# Editing a nanobody against nitrogen regulatory protein P-II

Let's start with a nanobody modelled against nitrogen regulatory protein P-II from Alphaproteobacteria.

The target: MIETVTRKRIEILADTALLTRVTDAIERADITGWSVTPVLSGKGSDGHWREERVMGTDKVIVLTIAAEDKAMALAEDLAPVLTKYGFILSMWDVQVIRGERF

The starting binder: EVQLVESGGGTVQPGGSLRLSCEVSGTRFIILVYGWDRQAPGKQRELVATISNGGSTYYADSVKGRFAISRDKDKNTVYLEMNNLKPEDTAVYYCDVWELDAATSRGTRSWGQGTQVTVSS

Folding the sequences together gives this model.
């Protein structure tokens, strides 16, 4: 029997220049882990963007999992920059397999 | 191991200008973001400006329009041009880098020892 807990999976699409702002907000929300994926290419309302081999990465995706209260705190912390800079923050419920029971 | 060496700090009158420099060496991973933070006495460290490896920038509202971040890729150096300085800009300024270990998708942030900027009337 596999036991699970419900958590929020959080995905943040952001300009690379704002990565530090995002990871600082995650730390302030007392969320202990995240991963960062450079985005190779995509399209937004302002046109196409893609990684330049000599210029580096234009966008990143930051992924984390958190309890609902911490996920809401993170969203509130980032709310001013979501509108101003066009971040996409999305979240959904996931079942997380926990190894803390035997 | 990453080393960050700041220079260019000092004392200036209100309305004056300074240019901070940060030489970056010893990097093992991909640097995604170069940045400048500051910490005034008795206050929390705050993010001032960043520049991505792709050239895009971010500025805190308190410095936007007055400060400019740039980098020289050939010298692996990051600059902060500070204009129209105010007493509230007085702080220790730290250069930082955000490195990505692509194999683990984990980031590491490193910063230097800092350089003092004092704006006195």
């Amino acid at each position: 029997m596999i036991e699970t807990v419900t958590r929020k999976r959080i995905e943040i699409l952001a300009d690379t220049a704002l990565l530090t702002r995002v990871t600082d907000a995650i730390e302030r929300a007392d969320i202990t882990g995240w991963s960062v994926t450079p985005v190779l290419s995509g399209k937004g309302s302002d046109g196409h963007w893609r990684e330049e081999r000599v210029m580096g990465t234009d966008k990143v995706i930051v992924l984390t999992i958190a309890a609902e209260d911490k996920a809401m705190a993170l969203a509130e912390d980032l709310a001013p920059v979501l509108t101003k800079y066009g971040f996409i923050l999305s979240m959904w419920d996931v079942q997380v397999i926990r190894g803390e029971r035997f | 191991e990453v080393q960050l060496v700041e220079s260019g700090g000092g004392t200036v009158q209100p309305g004056g200008s300074l240019r901070l420099s940060c030489e970056v060496s010893g990097t093992r991973f991909i640097i995604l973001v170069y940045g400048w933070d500051r910490q005034a006495p008795g206050k929390q460290r705050e993010l001032v400006a960043t520049i991505s490896n792709g050239g895009s920038t971010y500025y805190a509202d308190s410095v936007k329009g007055r400060f400019a971040i740039s980098r020289d890729k050939d010298k692996n150096t990051v600059y902060l041009e500070m204009n129209n300085l105010k007493p509230e800009d007085t702080a220790v300024y730290y250069c930082d880098v955000w490195e990505l270990d692509a194999a683990t998708s984990r980031g590491t942030r490193s910063w230097g020892q800092g350089t003092q900027v004092t704006v006195s009337s």

We number each chain sequentially, without an antibody numbering scheme. Every structure and every change in binding here comes from computer prediction, not laboratory measurement.

The binder's CDR1 rests on the target's T16 and L19, while CDR2 meets target loop residues, including A17 and T57. CDR3 stretches from the target helix carrying T20, T23 and D24 to the strand carrying V36 and P38. In the framework, the binder's D61 pairs with the target's K84. This design is our first lead, and each candidate edits whichever lead is current.

## 1. L32V/Y58L

In CDR1, the binder's L32 packs against target L19. In CDR2, its Y58 lies against target A17, L18 and Y85. Both get smaller.

According to the structural model, the pair decreases binding. V32 only grazes the target, and L58 loses target A17, so thinner packing is a plausible cause. We keep the starting design.

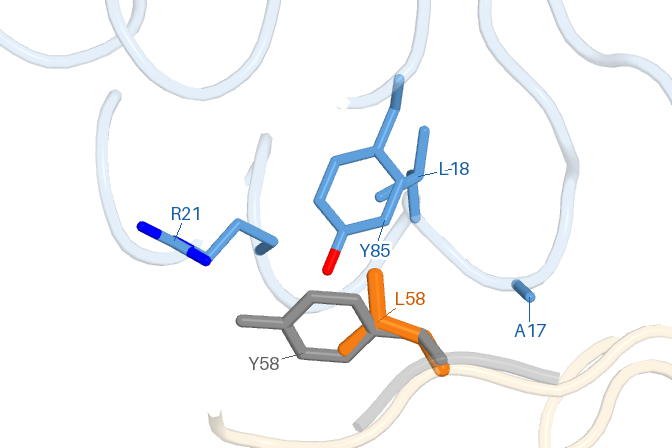
Y58L beside target A17, L18, R21 and Y85, with the old side chain gray, the new one orange and target residues blue. Throughout, dashed lines are the polar contacts of just the one model drawn; the text goes by what most predictions agree on, which may be fewer bonds.

## 2. W98Y/D101N

Both edits are in CDR3. The binder's W98 packs on target L19, T23 and V36 and hydrogen-bonds to T23, while its D101 has no steady contact.

Introducing the pair increases predicted affinity. Y98 keeps that packing, adds target T20, and hydrogen-bonds to target W34 instead. The binder's R45 also gains a salt bridge to target D24. N101 still makes no steady contact, so tyrosine's fit is the likelier explanation, though it isn't tested alone. Both edits go forward in the new lead.

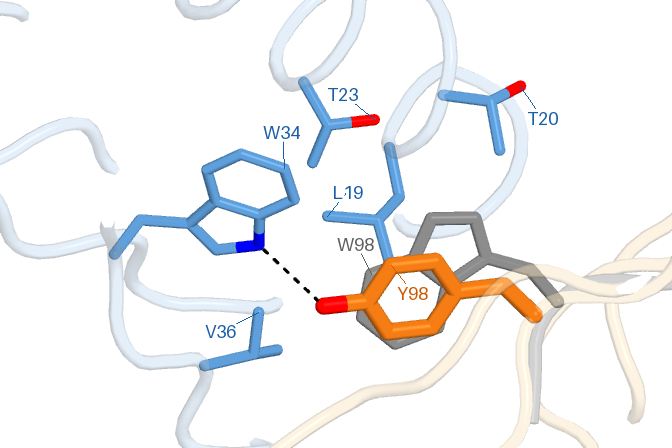
W98Y with target L19, T20, T23, W34 and V36.

## 3. N53D/S105G

The binder's N53, in CDR2, touches target G56 and hydrogen-bonds to the backbone of target T57. Its S105, in CDR3, bonds backbone to backbone with target V36.

Against the current lead, the modelled hold is far looser, and no reliable pose emerges. Aspartate lacks asparagine's side-chain hydrogen-bond donor, and glycine makes a loop more flexible. Either could be responsible.

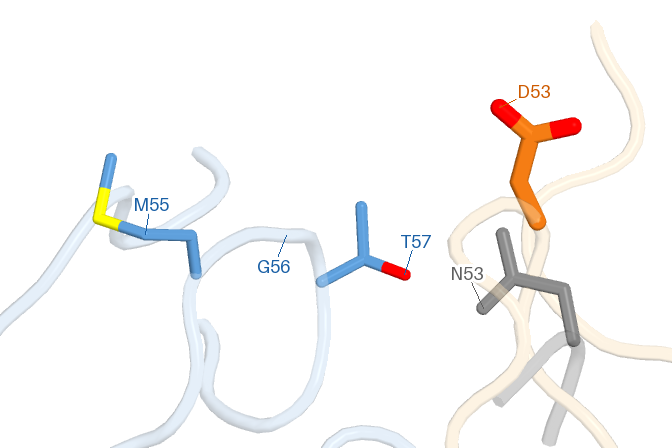
N53D near target M55, G56 and T57.

## 4. G54L/R109Y

The binder's G54, in CDR2, just brushes target G56. Its R109, in CDR3, packs on target T20 and forms a salt bridge with target D24.

The model predicts a large drop in binding and cannot place the binder with confidence. Tyrosine cannot supply the positive charge, and leucine may crowd the target loop.

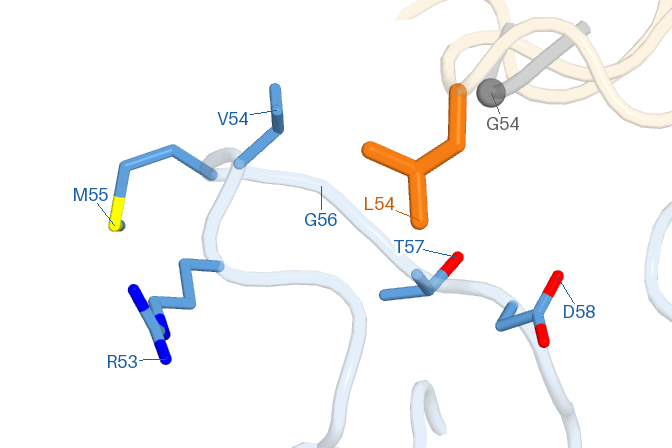
G54L beside the target loop from R53 to D58.

## 5. I30M/R109L

The binder's I30, in CDR1, has no steady contact, and R109 is its link to target T20 and D24.

With these edits, predicted affinity falls sharply. There is no dependable pose to inspect, but the missing arginine is what this candidate shares with the previous one.

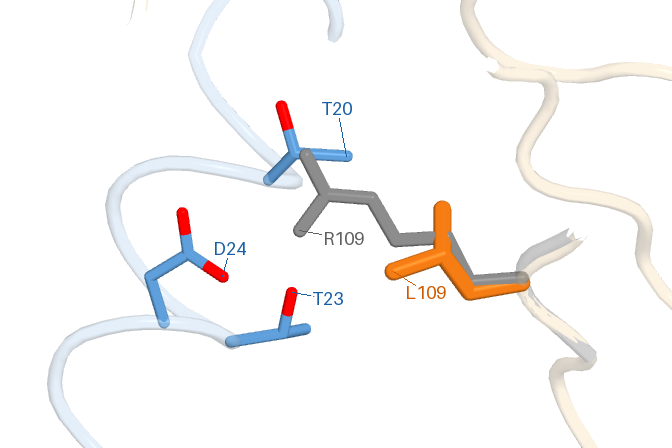
R109L laid onto the earlier design's pose, near target T20, T23 and D24.

## 6. L32F/L100R

The binder's L32 touches target L19, and in the current lead its CDR3 residue L100 packs on target V36 and P38.

The computed hold is looser than the lead's. F32 reaches further, adding target T16, P38 and V60. R100 bonds to the backbone of target V36 but leaves P38, and the binder's R45 loses its salt bridge. A charged side chain may suit this nonpolar patch poorly, or the phenylalanine may intrude on it.

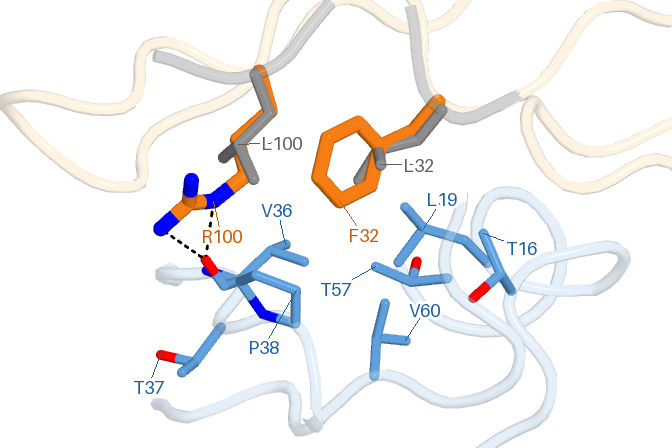
L32F/L100R with target T16, L19, V36, T37, P38, T57 and V60.

## 7. I30L/S52W

Here the binder's I30, with no steady partner, changes alongside S52, a small CDR2 residue tucked against target T16 and A17.

In the model, binding decreases greatly and no convincing pose remains. The natural suspicion is that tryptophan is too large for the serine's space.

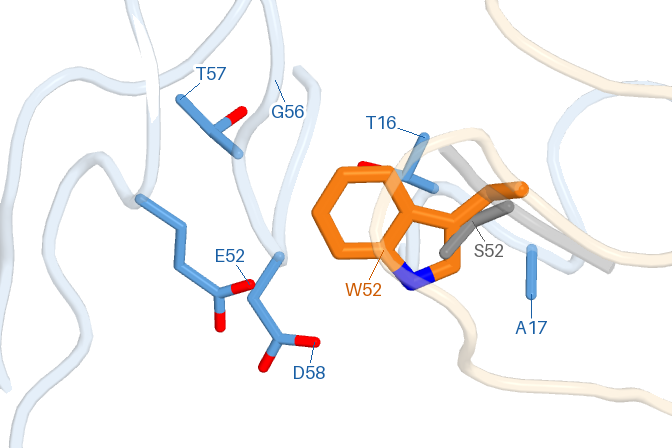
S52W among target T16, A17, E52, G56, T57 and D58.

## 8. G54Q/Y58L

The binder's G54 skims target G56, and its Y58 now rests on target L18 and Y85.

These edits leave predicted affinity about the same. L58 keeps the tyrosine's partners. Q54 bonds to the backbone of target M55, and the binder's S52 and S56 bond to target D58, but its N53 hydrogen bond and R45 salt bridge disappear. Gains and losses may cancel. The result also casts suspicion on L32V in the first candidate. The lead stays.

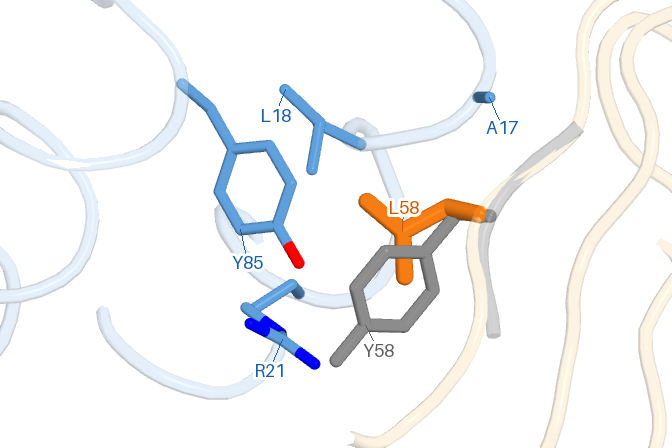
Y58L with target A17, L18, R21 and Y85.

## 9. Y98T/L100M

The binder's Y98 spans target L19, T20, T23, W34 and V36, and its L100 covers target V36 and P38.

Compared with the lead, the predicted grip is much weaker. M100 keeps leucine's partners, but T98 touches only target L19 and W34, without the hydrogen bond. Threonine is probably too short to fill the space between helix and strand.

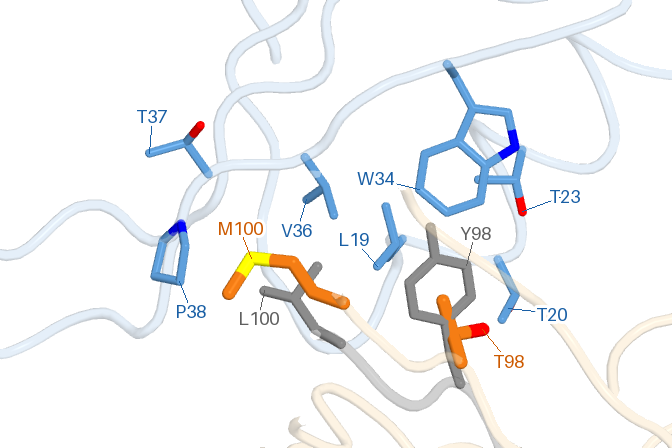
Y98T/L100M with target L19, T20, T23, W34, V36, T37 and P38.

## 10. S52D/R109S

These edits replace the binder's S52, against target T16 and A17, and its R109, paired with target D24.

The structural model has binding falling steeply, with no trustworthy pose. Serine cannot form the salt bridge, and aspartate brings a charge into a snug site, so both are suspects.

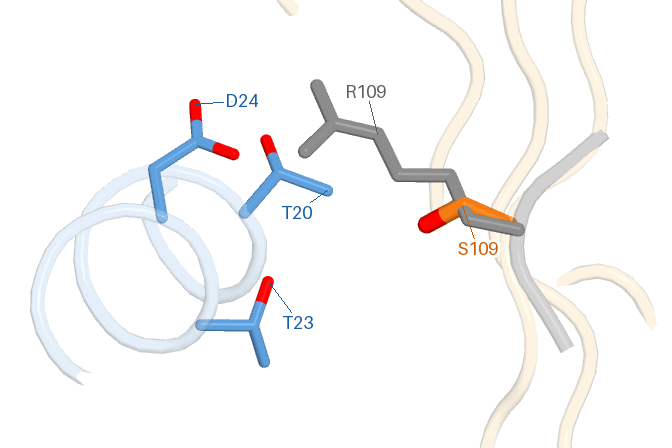
R109S laid onto the earlier design's pose, near target T20, T23 and D24.

## 11. S52V/L100Y

Again we change the binder's S52, against target T16 and A17, now with L100, on target V36 and P38.

Introducing them lowers predicted affinity. Both new residues keep the old partners, and Y100 adds a bond to the backbone of target V36. Elsewhere, new hydrogen bonds appear while the binder's N53 bond and R45 salt bridge go. The contacts don't clearly explain the decline.

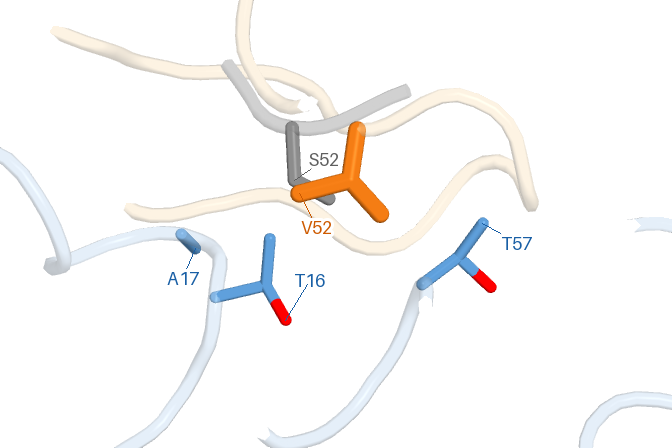
S52V with target T16, A17 and T57.

## 12. I30R/S56A

The binder's I30 has no steady contact, and its S56, in CDR2, only lightly touches target A17 and D58.

Judged against the current lead, the modelled hold is firmer. R30 forms a salt bridge with target E51 and a hydrogen bond with target T57, while A56 merely grazes target A17. A long, positive side chain reaching an acidic loop residue probably explains the gain, although the edits aren't separated. Both join the lead.

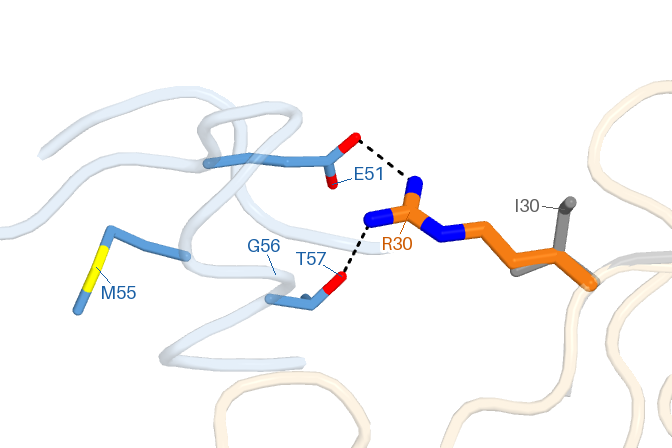
I30R with target E51, M55, G56 and T57.

## 13. T50L/L100V

The binder's T50, in CDR2, hydrogen-bonds to the backbone of target A17. Its L100 sits on target V36 and P38.

According to the model, this pair greatly decreases binding. L50 packs on target A17 and L18 but has no hydroxyl for the bond, and the shorter V100 loses target P38. The binder's V33 also leaves target L19. The added packing apparently cannot repay these losses.

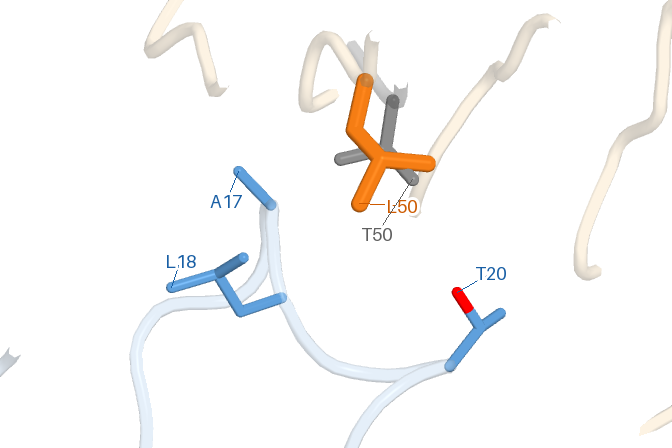
T50L beside target A17, L18 and T20.

## 14. L32F/Y58I

We return to the binder's L32, on target L19, and its Y58, on target L18 and Y85.

Predicted affinity goes down. I58 keeps those partners and adds target A17. F32 trades target L19 for T16, P38 and T57, and the binder's R30 loses its bond to T57. Both candidates carrying F32 fall behind, which suggests the ring disturbs its neighbours.

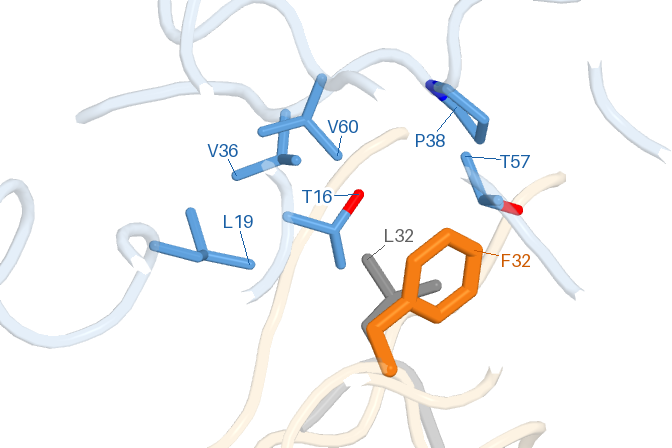
L32F with target T16, L19, V36, P38, T57 and V60.

## 15. T50S/G54N

The binder's T50 bonds to the backbone of target A17, and its G54 lightly touches target M55, G56 and T57.

The computed grip is looser than the lead's. S50 keeps the bond and N54 adds one to the backbone of target T57, while the binder's Y98 loses target T23. These small changes offer no clear explanation.

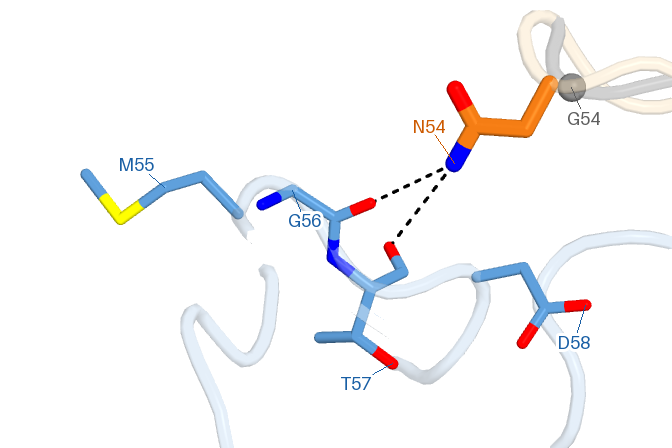
G54N beside target M55, G56, T57 and D58.

## 16. L32T/Y58H

The binder's L32, on target L19, and Y58, on target L18 and Y85, become threonine and histidine.

Modelled binding drops sharply, and the binder finds no settled pose. Both sites offer nonpolar packing, which smaller, more polar side chains probably serve badly.

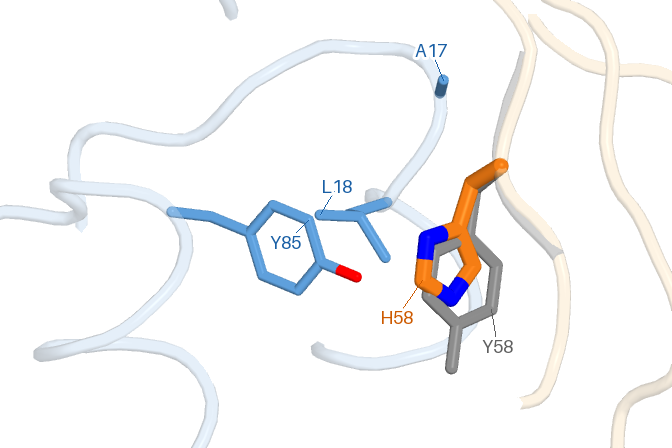
Y58H laid onto the earlier design's pose, near target A17, L18 and Y85.

## 17. N53F/R109L

The binder's N53 holds the backbone of target T57, and its R109 holds target T20 and D24.

These edits greatly reduce predicted affinity. F53 finds no steady partner, and L109 only brushes target T20. The binder's R30 and L32 lose their contacts too, suggesting that removing these polar anchors unsettles the wider interface.

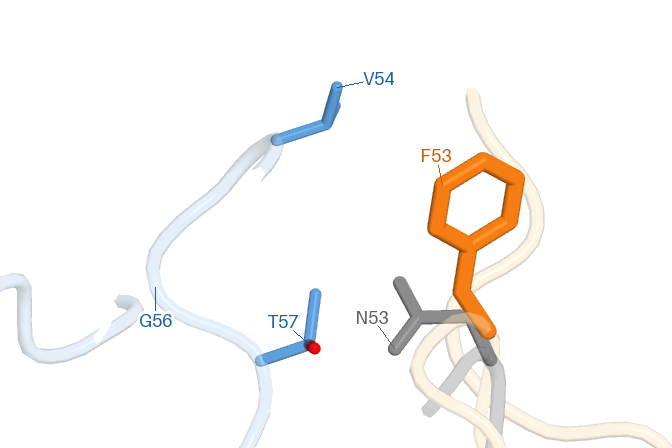
N53F near target V54, G56 and T57.

## 18. A56W/R109S

The binder's A56 grazes target A17, while its R109 packs on target T20 and pairs with D24.

Beside the current lead, the predicted hold is far looser. W56 packs on target R53, but S109 has no steady contact, and the binder's R30 and L32 again let go. Every candidate replacing R109 suffers a large drop, which implicates the arginine even though it never changes alone.

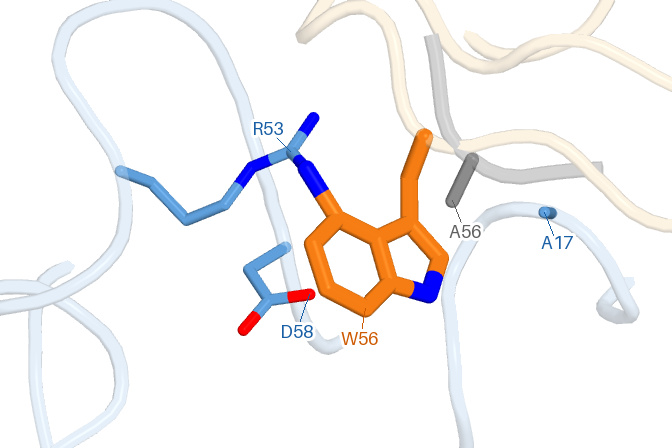
A56W with target A17, R53 and D58.

## What this target wants

The best design is candidate 12, carrying I30R/S56A/W98Y/D101N. It is predicted to bind far better than the start, with moderate confidence in the modelled interface.

Its sequence: EVQLVESGGGTVQPGGSLRLSCEVSGTRFRILVYGWDRQAPGKQRELVATISNGGATYYADSVKGRFAISRDKDKNTVYLEMNNLKPEDTAVYYCDVYELNAATSRGTRSWGQGTQVTVSS

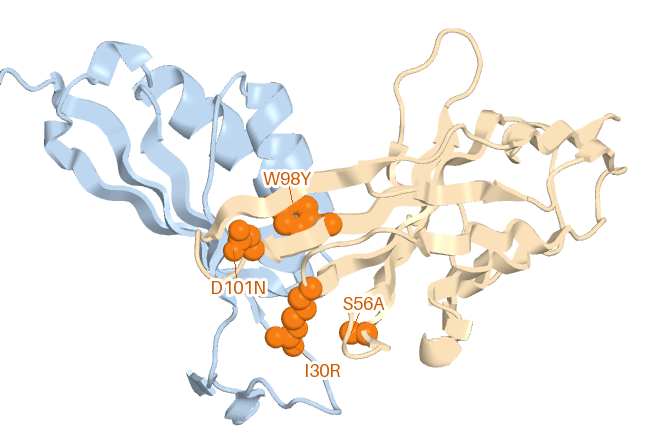
The final complex, target pale blue and binder pale orange, with side chains that differ from the start as orange spheres.

Because the edits come in pairs, preferences at single positions remain inferences. The predictions favor arginines at binder positions 109 and 30, reaching the target's acidic D24 and E51. Between the target's helix and strand, they favor tyrosine at binder position 98, large enough to pack and able to bond to target W34. Around it, they favor leucines at binder positions 32 and 100, on target L19 and on V36 and P38.

In CDR2, they favor the binder's T50 and N53 for bonding to the target backbone, a small residue at 52, and a sizeable hydrophobic side chain at 58 against target L18 and Y85. The best design also retains the bond from binder S105 to target V36 and the salt bridge from binder D61 to target K84.

The predictions argue against removing the binder's R109, shrinking its residue 98, putting bulk or charge at 52, or trading its backbone-binding side chains for hydrophobic ones. Extra contacts alone are a poor guide: several candidates gain them and are still predicted to bind less well.